Interviewer: What surface does this nanobody cover on its target, coenzyme PQQ synthesis protein D from Bacillota?

The target is MKIKDGFLLKEIEGDCVVIPVGENLVDFNSMIVLNKTGMFLWKELGEDKSEEQLIEAVVNEYEDVDEETARRDVEEFVKILREKDLVV

The starting binder is QLQLVESGGGLVQAGGSMRLSCAASRNFPISYMGWHRQAPGKQRELVAKIGPFMIEFADSVKGRFTISRDNTKNTVYLQMNSLKVEDTAVYYCAAREEEDGDDYWGQGTQVTVSS

The predicted pose of the binder on its target:
Amino acid sequence: MKIKDGFLLKEIEGDCVVIPVGENLVDFNSMIVLNKTGMFLWKELGEDKSEEQLIEAVVNEYEDVDEETARRDVEEFVKILREKDLVV
Amino acid sequence: QLQLVESGGGLVQAGGSMRLSCAASRNFPISYMGWHRQAPGKQRELVAKIGPFMIEFADSVKGRFTISRDNTKNTVYLQMNSLKVEDTAVYYCAAREEEDGDDYWGQGTQVTVSS
């Protein structure tokens, strides 16, 4: 999976807002704010990645996160991305 | 048997502010908590939800509402500012339990914005 074209990140004082551009301005009716980890995962999905690769990325990047917690949180994050039609 | 207990709500003048609270009855692993609303004659719609990595708002409330979560109490808060008459609705707390993946709903609290 990979983030669709036509979405930009704008960093604002420790938060990150997903900005639709082009064709997505008409169809996207939500405001999404990502925290630090959410922004990390969004940037990882700039290249095609599997859920397992994302889980591994979180565990490797964050010392205090165990695999079970990372798996749950990444799976829910990916579910939301698919529900909002943000990934291909 | 997860129960969601809403508090807050009531009558407020347009331009005013109100804070809603919702507490889970047990300390379960909950992936997402949030708020939906239903105005008379309309379908229930998302207002805001908060999870581990992100917050989502409906466009109709962005810049006016904020959402926060106290994980030590399994409680979510909705701060509503610059209220408009069209914000009048029954507001429902929602949560998704991680283990069973089921969505749970509160009983709803009435918010009425008078002009």

Designer: It covers a strand edge and neighbouring helices. The binder's CDR2 pairs backbones with target M31, V33 and N35, while its F53 and M54 reach a hydrophobic patch around target F77, bordered by charged residues. All structures and binding outcomes here come from computation, not measurement.

Interviewer: Does F53->M/M54->I/E56->K/E98->D make the starting design bind more strongly?

Designer: No, predicted binding weakens sharply, with no reliable pose. Disturbing both hydrophobic anchors may contribute, as may putting lysine where binder E56 pairs with target K84.

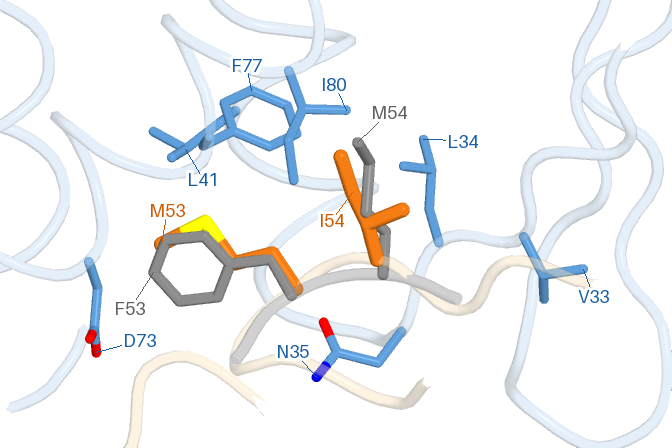
F53->M/M54->I near target L34 and F77, with old side chains gray, new ones orange and target residues blue. Each close-up shows one of several predicted models, with close polar atoms joined by dashes; some don't hold up in repeat predictions, and the text doesn't count them.

Interviewer: Can I order S31->Y/F57->W without worrying about losing binding?

Designer: No, expect a steep drop. Originally, binder S31 touches target E76 and binder F57 bonds to target M31's backbone. Larger rings may not fit, but the variant's placement is too uncertain to tell.

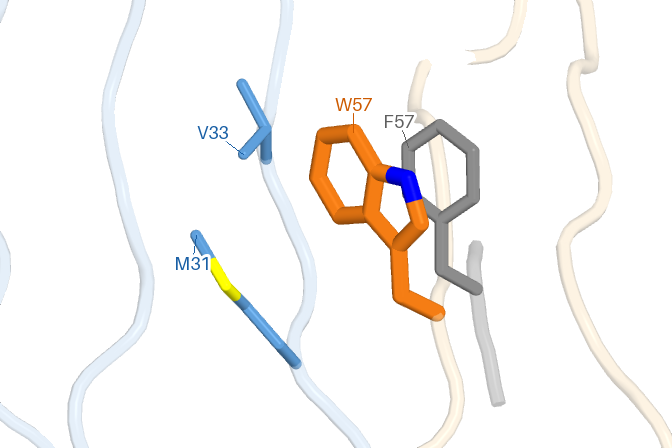
F57->W beside target M31 and V33.

Interviewer: With F53->I/M54->D/E56->D/R96->S, would the complex be more or less stable?

Designer: Far less stable, by prediction, and without a convincing arrangement. Aspartate would bring charge to where binder M54 meets target L34, F77 and I80, which is probably costly.

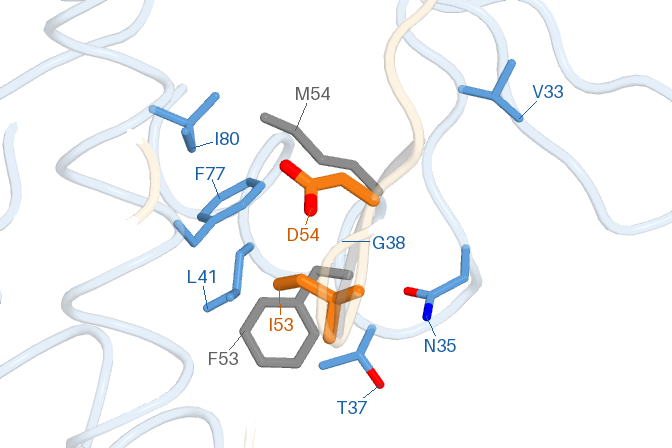
F53->I/M54->D overlaid on the earlier pose, near target F77 and I80.

Interviewer: In what direction, if any, would S31->F/Y32->F/K49->T/F57->P move binding?

Designer: Far downward in the prediction, which finds no dependable pose. Proline lacks a backbone NH and could disrupt pairing with target M31, though this round doesn't isolate it.

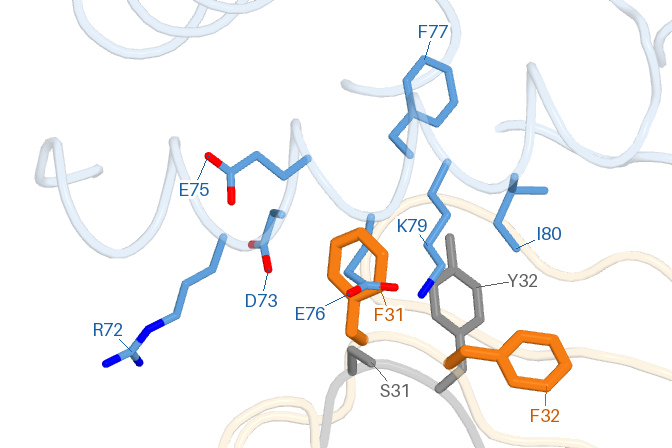
Y32->F/S31->F overlaid on the earlier pose, near target E76 and I80.

Interviewer: Would I55->M/E56->I outcompete the starting design?

Designer: Yes, it is predicted to, becoming the best design so far. Binder M55 keeps the backbone bond to target V33 and now lies against that residue too. Position 56 trades a hydrogen bond to target S30 and a salt bridge to K84 for contact with I32 and I80. Added hydrophobic packing plausibly helps, through either mutation or both.

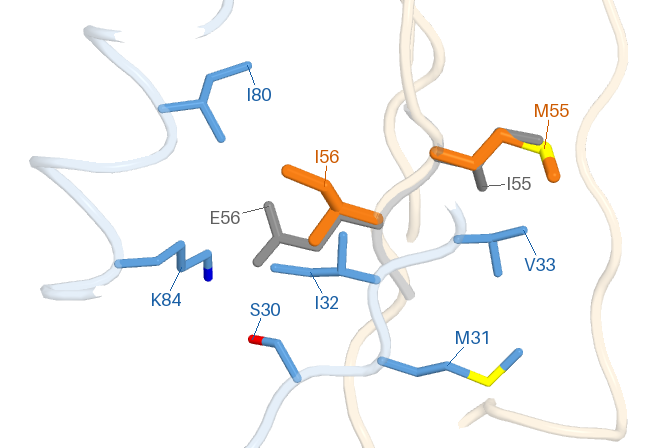
I55->M/E56->I near target I32, V33 and I80.

Interviewer: Would adding P52->K/F53->L/E98->T/E99->Y be a step backward?

Designer: No, a predicted step forward. Binder K52 adds a salt bridge to target D73 and a hydrogen bond to E76, suiting that acidic rim. The smaller L53 keeps target T37, D73 and F77 but gives up G38, L41 and V74. Binder T98 sheds a negative charge near target D73, along with a salt bridge to R72, which binder Y99 now rests against. Binder K49 also gains a salt bridge to target E83, while binder R96 loses one to target E76. All four mutations carry forward in the best design so far, sharing the credit.

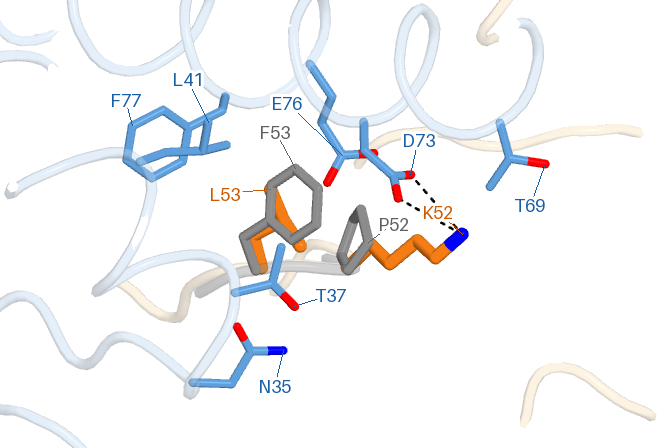
P52->K/F53->L near target D73, E76 and F77.

Interviewer: Does Y32->W/G101->S bring stronger binding than that design's?

Designer: No, predicted binding about matches it, so neither is kept. Tryptophan loses tyrosine's packing against target E76 and I80, but binder Y99 picks up target E76 and K79, perhaps compensating. Binder position 101 makes no lasting contact either way.

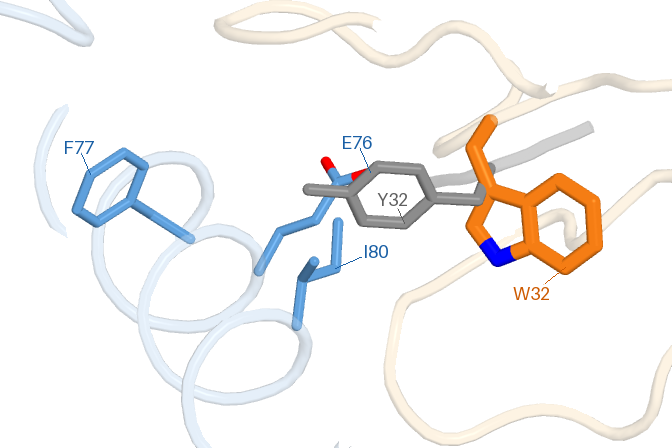
Y32->W near target E76 and I80.

Interviewer: Could I order M54->L/F57->Y without risking binding?

Designer: No, binding is expected to drop. Leucine still meets target L34, F77 and I80, and tyrosine keeps M31 while adding V33. Those contacts don't explain the decline, although binder S31 and D59 lose packing against target E76 and S30, respectively.

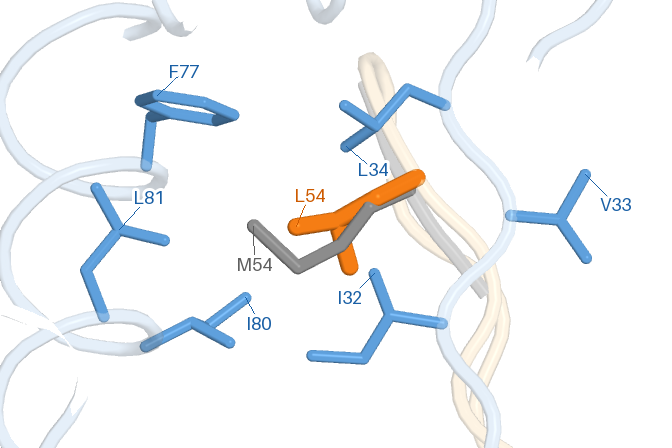
M54->L among target L34, F77 and I80.

Interviewer: Would Y32->F/G51->R/K52->N/F57->Y make the complex more or less stable?

Designer: Much less stable, as modelled, with no trustworthy placement. Asparagine cannot keep lysine's salt bridge to target D73, and arginine might crowd the helix near E76, but the cause remains uncertain.

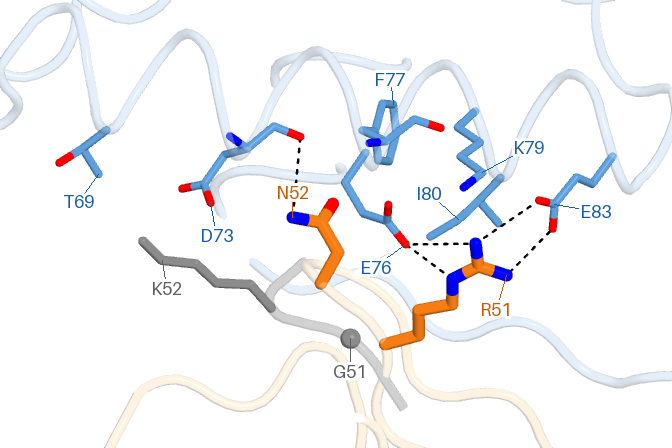
K52->N/G51->R near target D73 and E76.

Interviewer: Which way, if any, would K52->H/L53->F/I56->Y/T98->Q move binding?

Designer: Steeply downward, by prediction, leaving the pose unresolved. The starting binder accommodates F53, so I would sooner suspect losing lysine's charge beside target D73, or placing a ring near target I32 and K84.

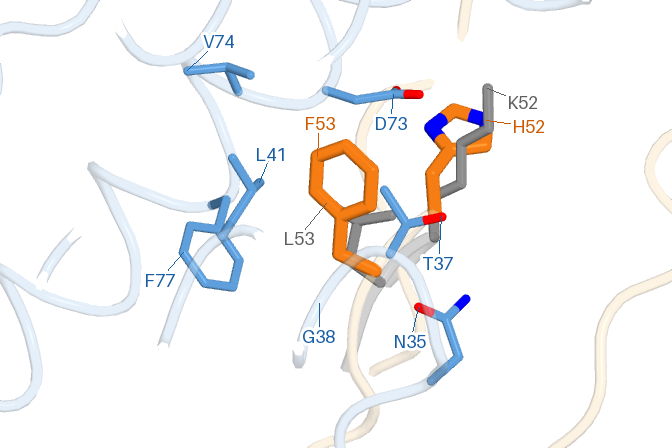
L53->F/K52->H near target T37, D73 and F77.

Interviewer: Would L53->S/M54->I/M55->Y/I56->T outcompete the best design so far?

Designer: No, it is predicted to lose badly, and no clear pose emerges. Serine and threonine would put small polar groups against target F77 and I32, probably weakening the hydrophobic centre.

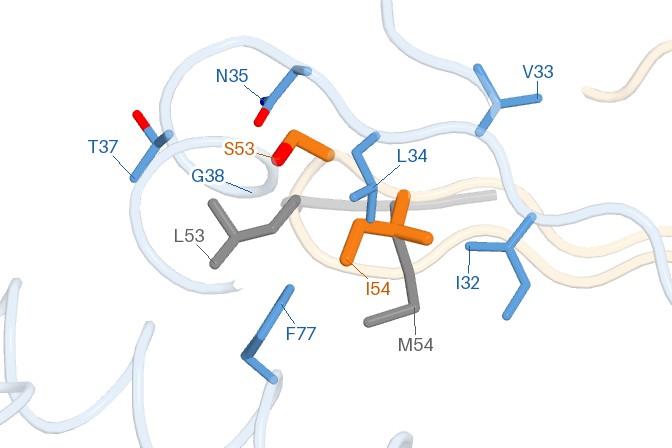
L53->S/M54->I overlaid on the earlier pose, near target L34 and F77.

Interviewer: Would P29->A/D100->N be a step backward?

Designer: No, the prediction is more like standing still. Neither binder position consistently touches the target before or after, which may be why. The best design so far stays.

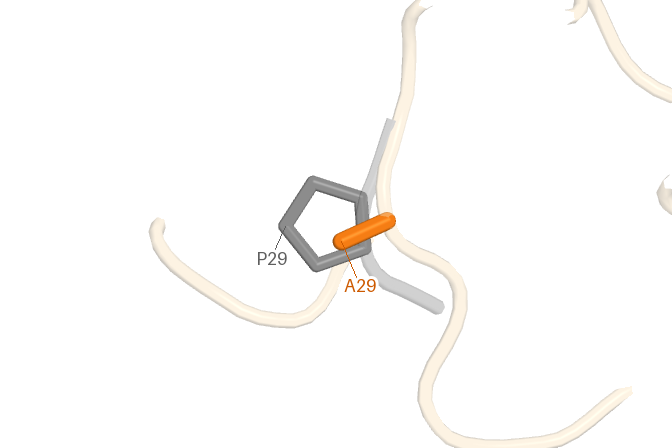
P29->A, with no target residue close enough to draw.

Interviewer: Does G51->E/Y99->I strengthen binding?

Designer: No, computed binding stays about level, and the pair is left behind. Where glycine only grazes target E76, glutamate brings a like charge close but also meets I80. Binder position 99 shifts from target R72 to E75, E76 and K79. Gains and costs may cancel.

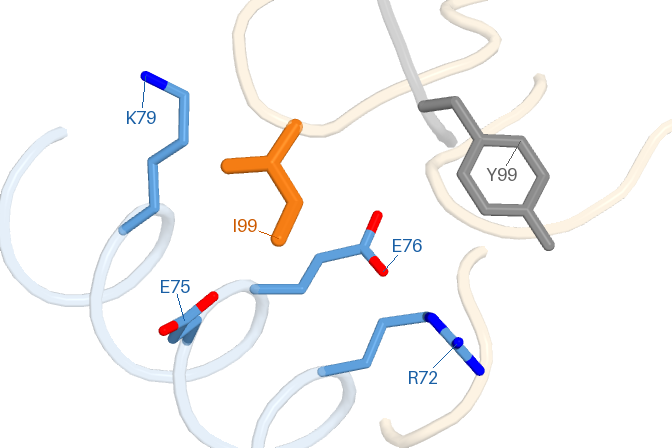
Y99->I near target R72, E75, E76 and K79, with the old binder overlaid on the new pose.

Interviewer: Can I order F57->E/Y99->F and count on keeping binding?

Designer: No, predicted binding falls. The positions keep their contacts with target M31 and R72, so the reason isn't evident. A carboxylate may simply suit the target's methionine less than a ring does.

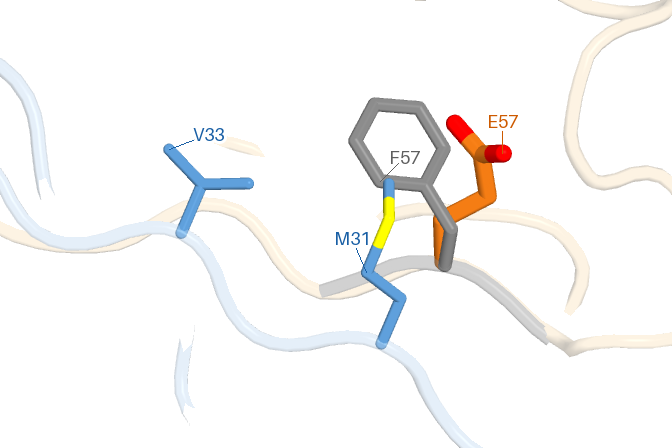
F57->E beside target M31 and V33.

Interviewer: If S31->G/G51->N went in, would the complex gain or lose stability?

Designer: It would lose a great deal, according to the prediction. Binder position 31 loosens from target E76, while asparagine only brushes E76 and I80. That hardly explains so large a loss. Adding one glycine and removing another might alter the loops, though the G51->E variant suggests glycine isn't essential there.

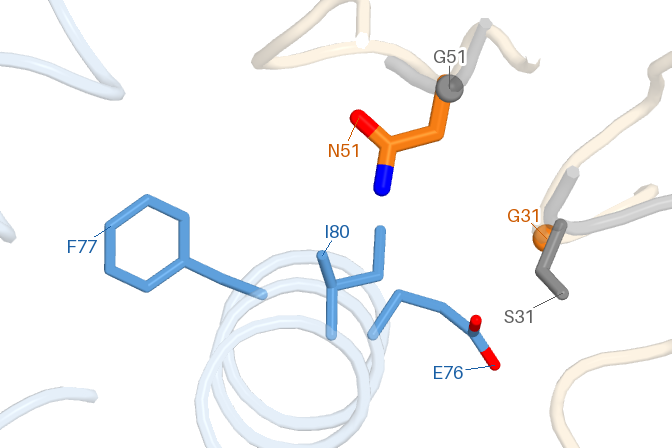
S31->G/G51->N near target E76 and I80.

Interviewer: Where would S31->Y/M54->L/F57->Y/T98->S take binding?

Designer: Downward, as computed. Binder position 31 moves from target E76 to R72, position 98 loses its faint touch, and binder R96 loses a salt bridge to target E83. Binder L54 and Y57 preserve the old contacts, yet that pair also falls short alone, so it may contribute here.

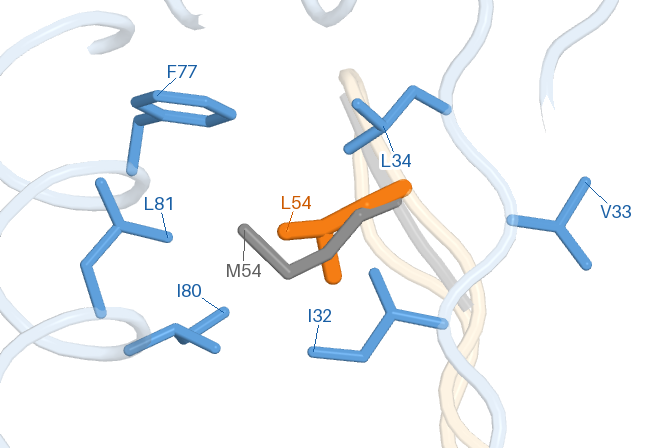
M54->L near target L34, F77 and I80.

Interviewer: Would S31->N/L53->Y/I56->Y/R96->N beat the best design so far to the target?

Designer: No, it is expected to lose by a wide margin. Binder Y53 gains a hydrogen bond to target D73, and position 56 swaps target K84 for I80. However, binder N31 scarcely reaches target E76, and binder positions 49 and 96 both lose their salt bridges to target E83, which may outweigh the gains.

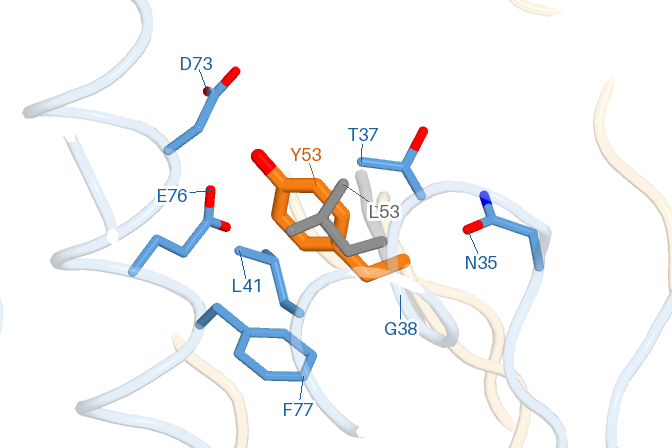
L53->Y near target G38, D73 and F77.

Interviewer: Which design is best overall?

Designer: The one carrying P52->K/F53->L/I55->M/E56->I/E98->T/E99->Y. It is predicted to bind far better than the start, with moderate confidence in the modelled interface.

Its sequence is QLQLVESGGGLVQAGGSMRLSCAASRNFPISYMGWHRQAPGKQRELVAKIGKLMMIFADSVKGRFTISRDNTKNTVYLQMNSLKVEDTAVYYCAARETYDGDDYWGQGTQVTVSS

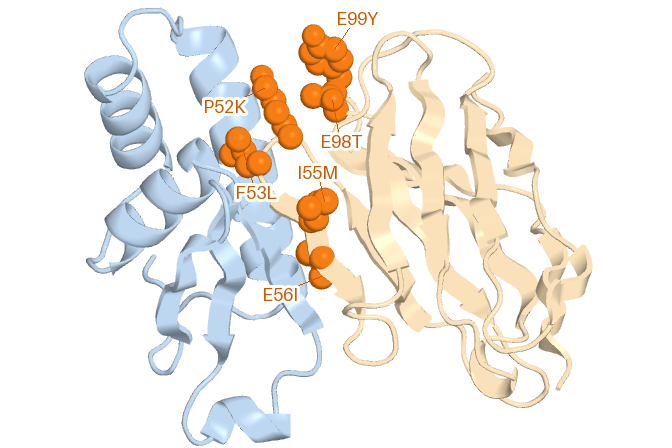
The final complex, with the target pale blue, the binder pale orange and side chains that differ from the start as orange spheres.

Interviewer: What does this target want from a binder?

Designer: The predictions favor backbone pairing from binder positions 53, 55, 57 and 59 to target N35, V33, M31 and N29. Along it they favor hydrophobic side chains: binder L53 and M54 against target F77, then binder M55, I56 and F57 against target V33, I32 and M31, respectively. At the rim they favor complementary charge, with binder K52 facing target D73, and binder K49 and R96 facing target E83. Binder S31 and Y32 cover target E76, while positions 29 and 99 to 101 look tolerant.

They disfavor variants with small polar residues, charges or proline in the hydrophobic stretch, tyrosine at 56, or the rim's positive charges removed. Every variant replacing binder M54 or F57 also fares worse. Since the mutations all come in groups, these single-position preferences remain inferences.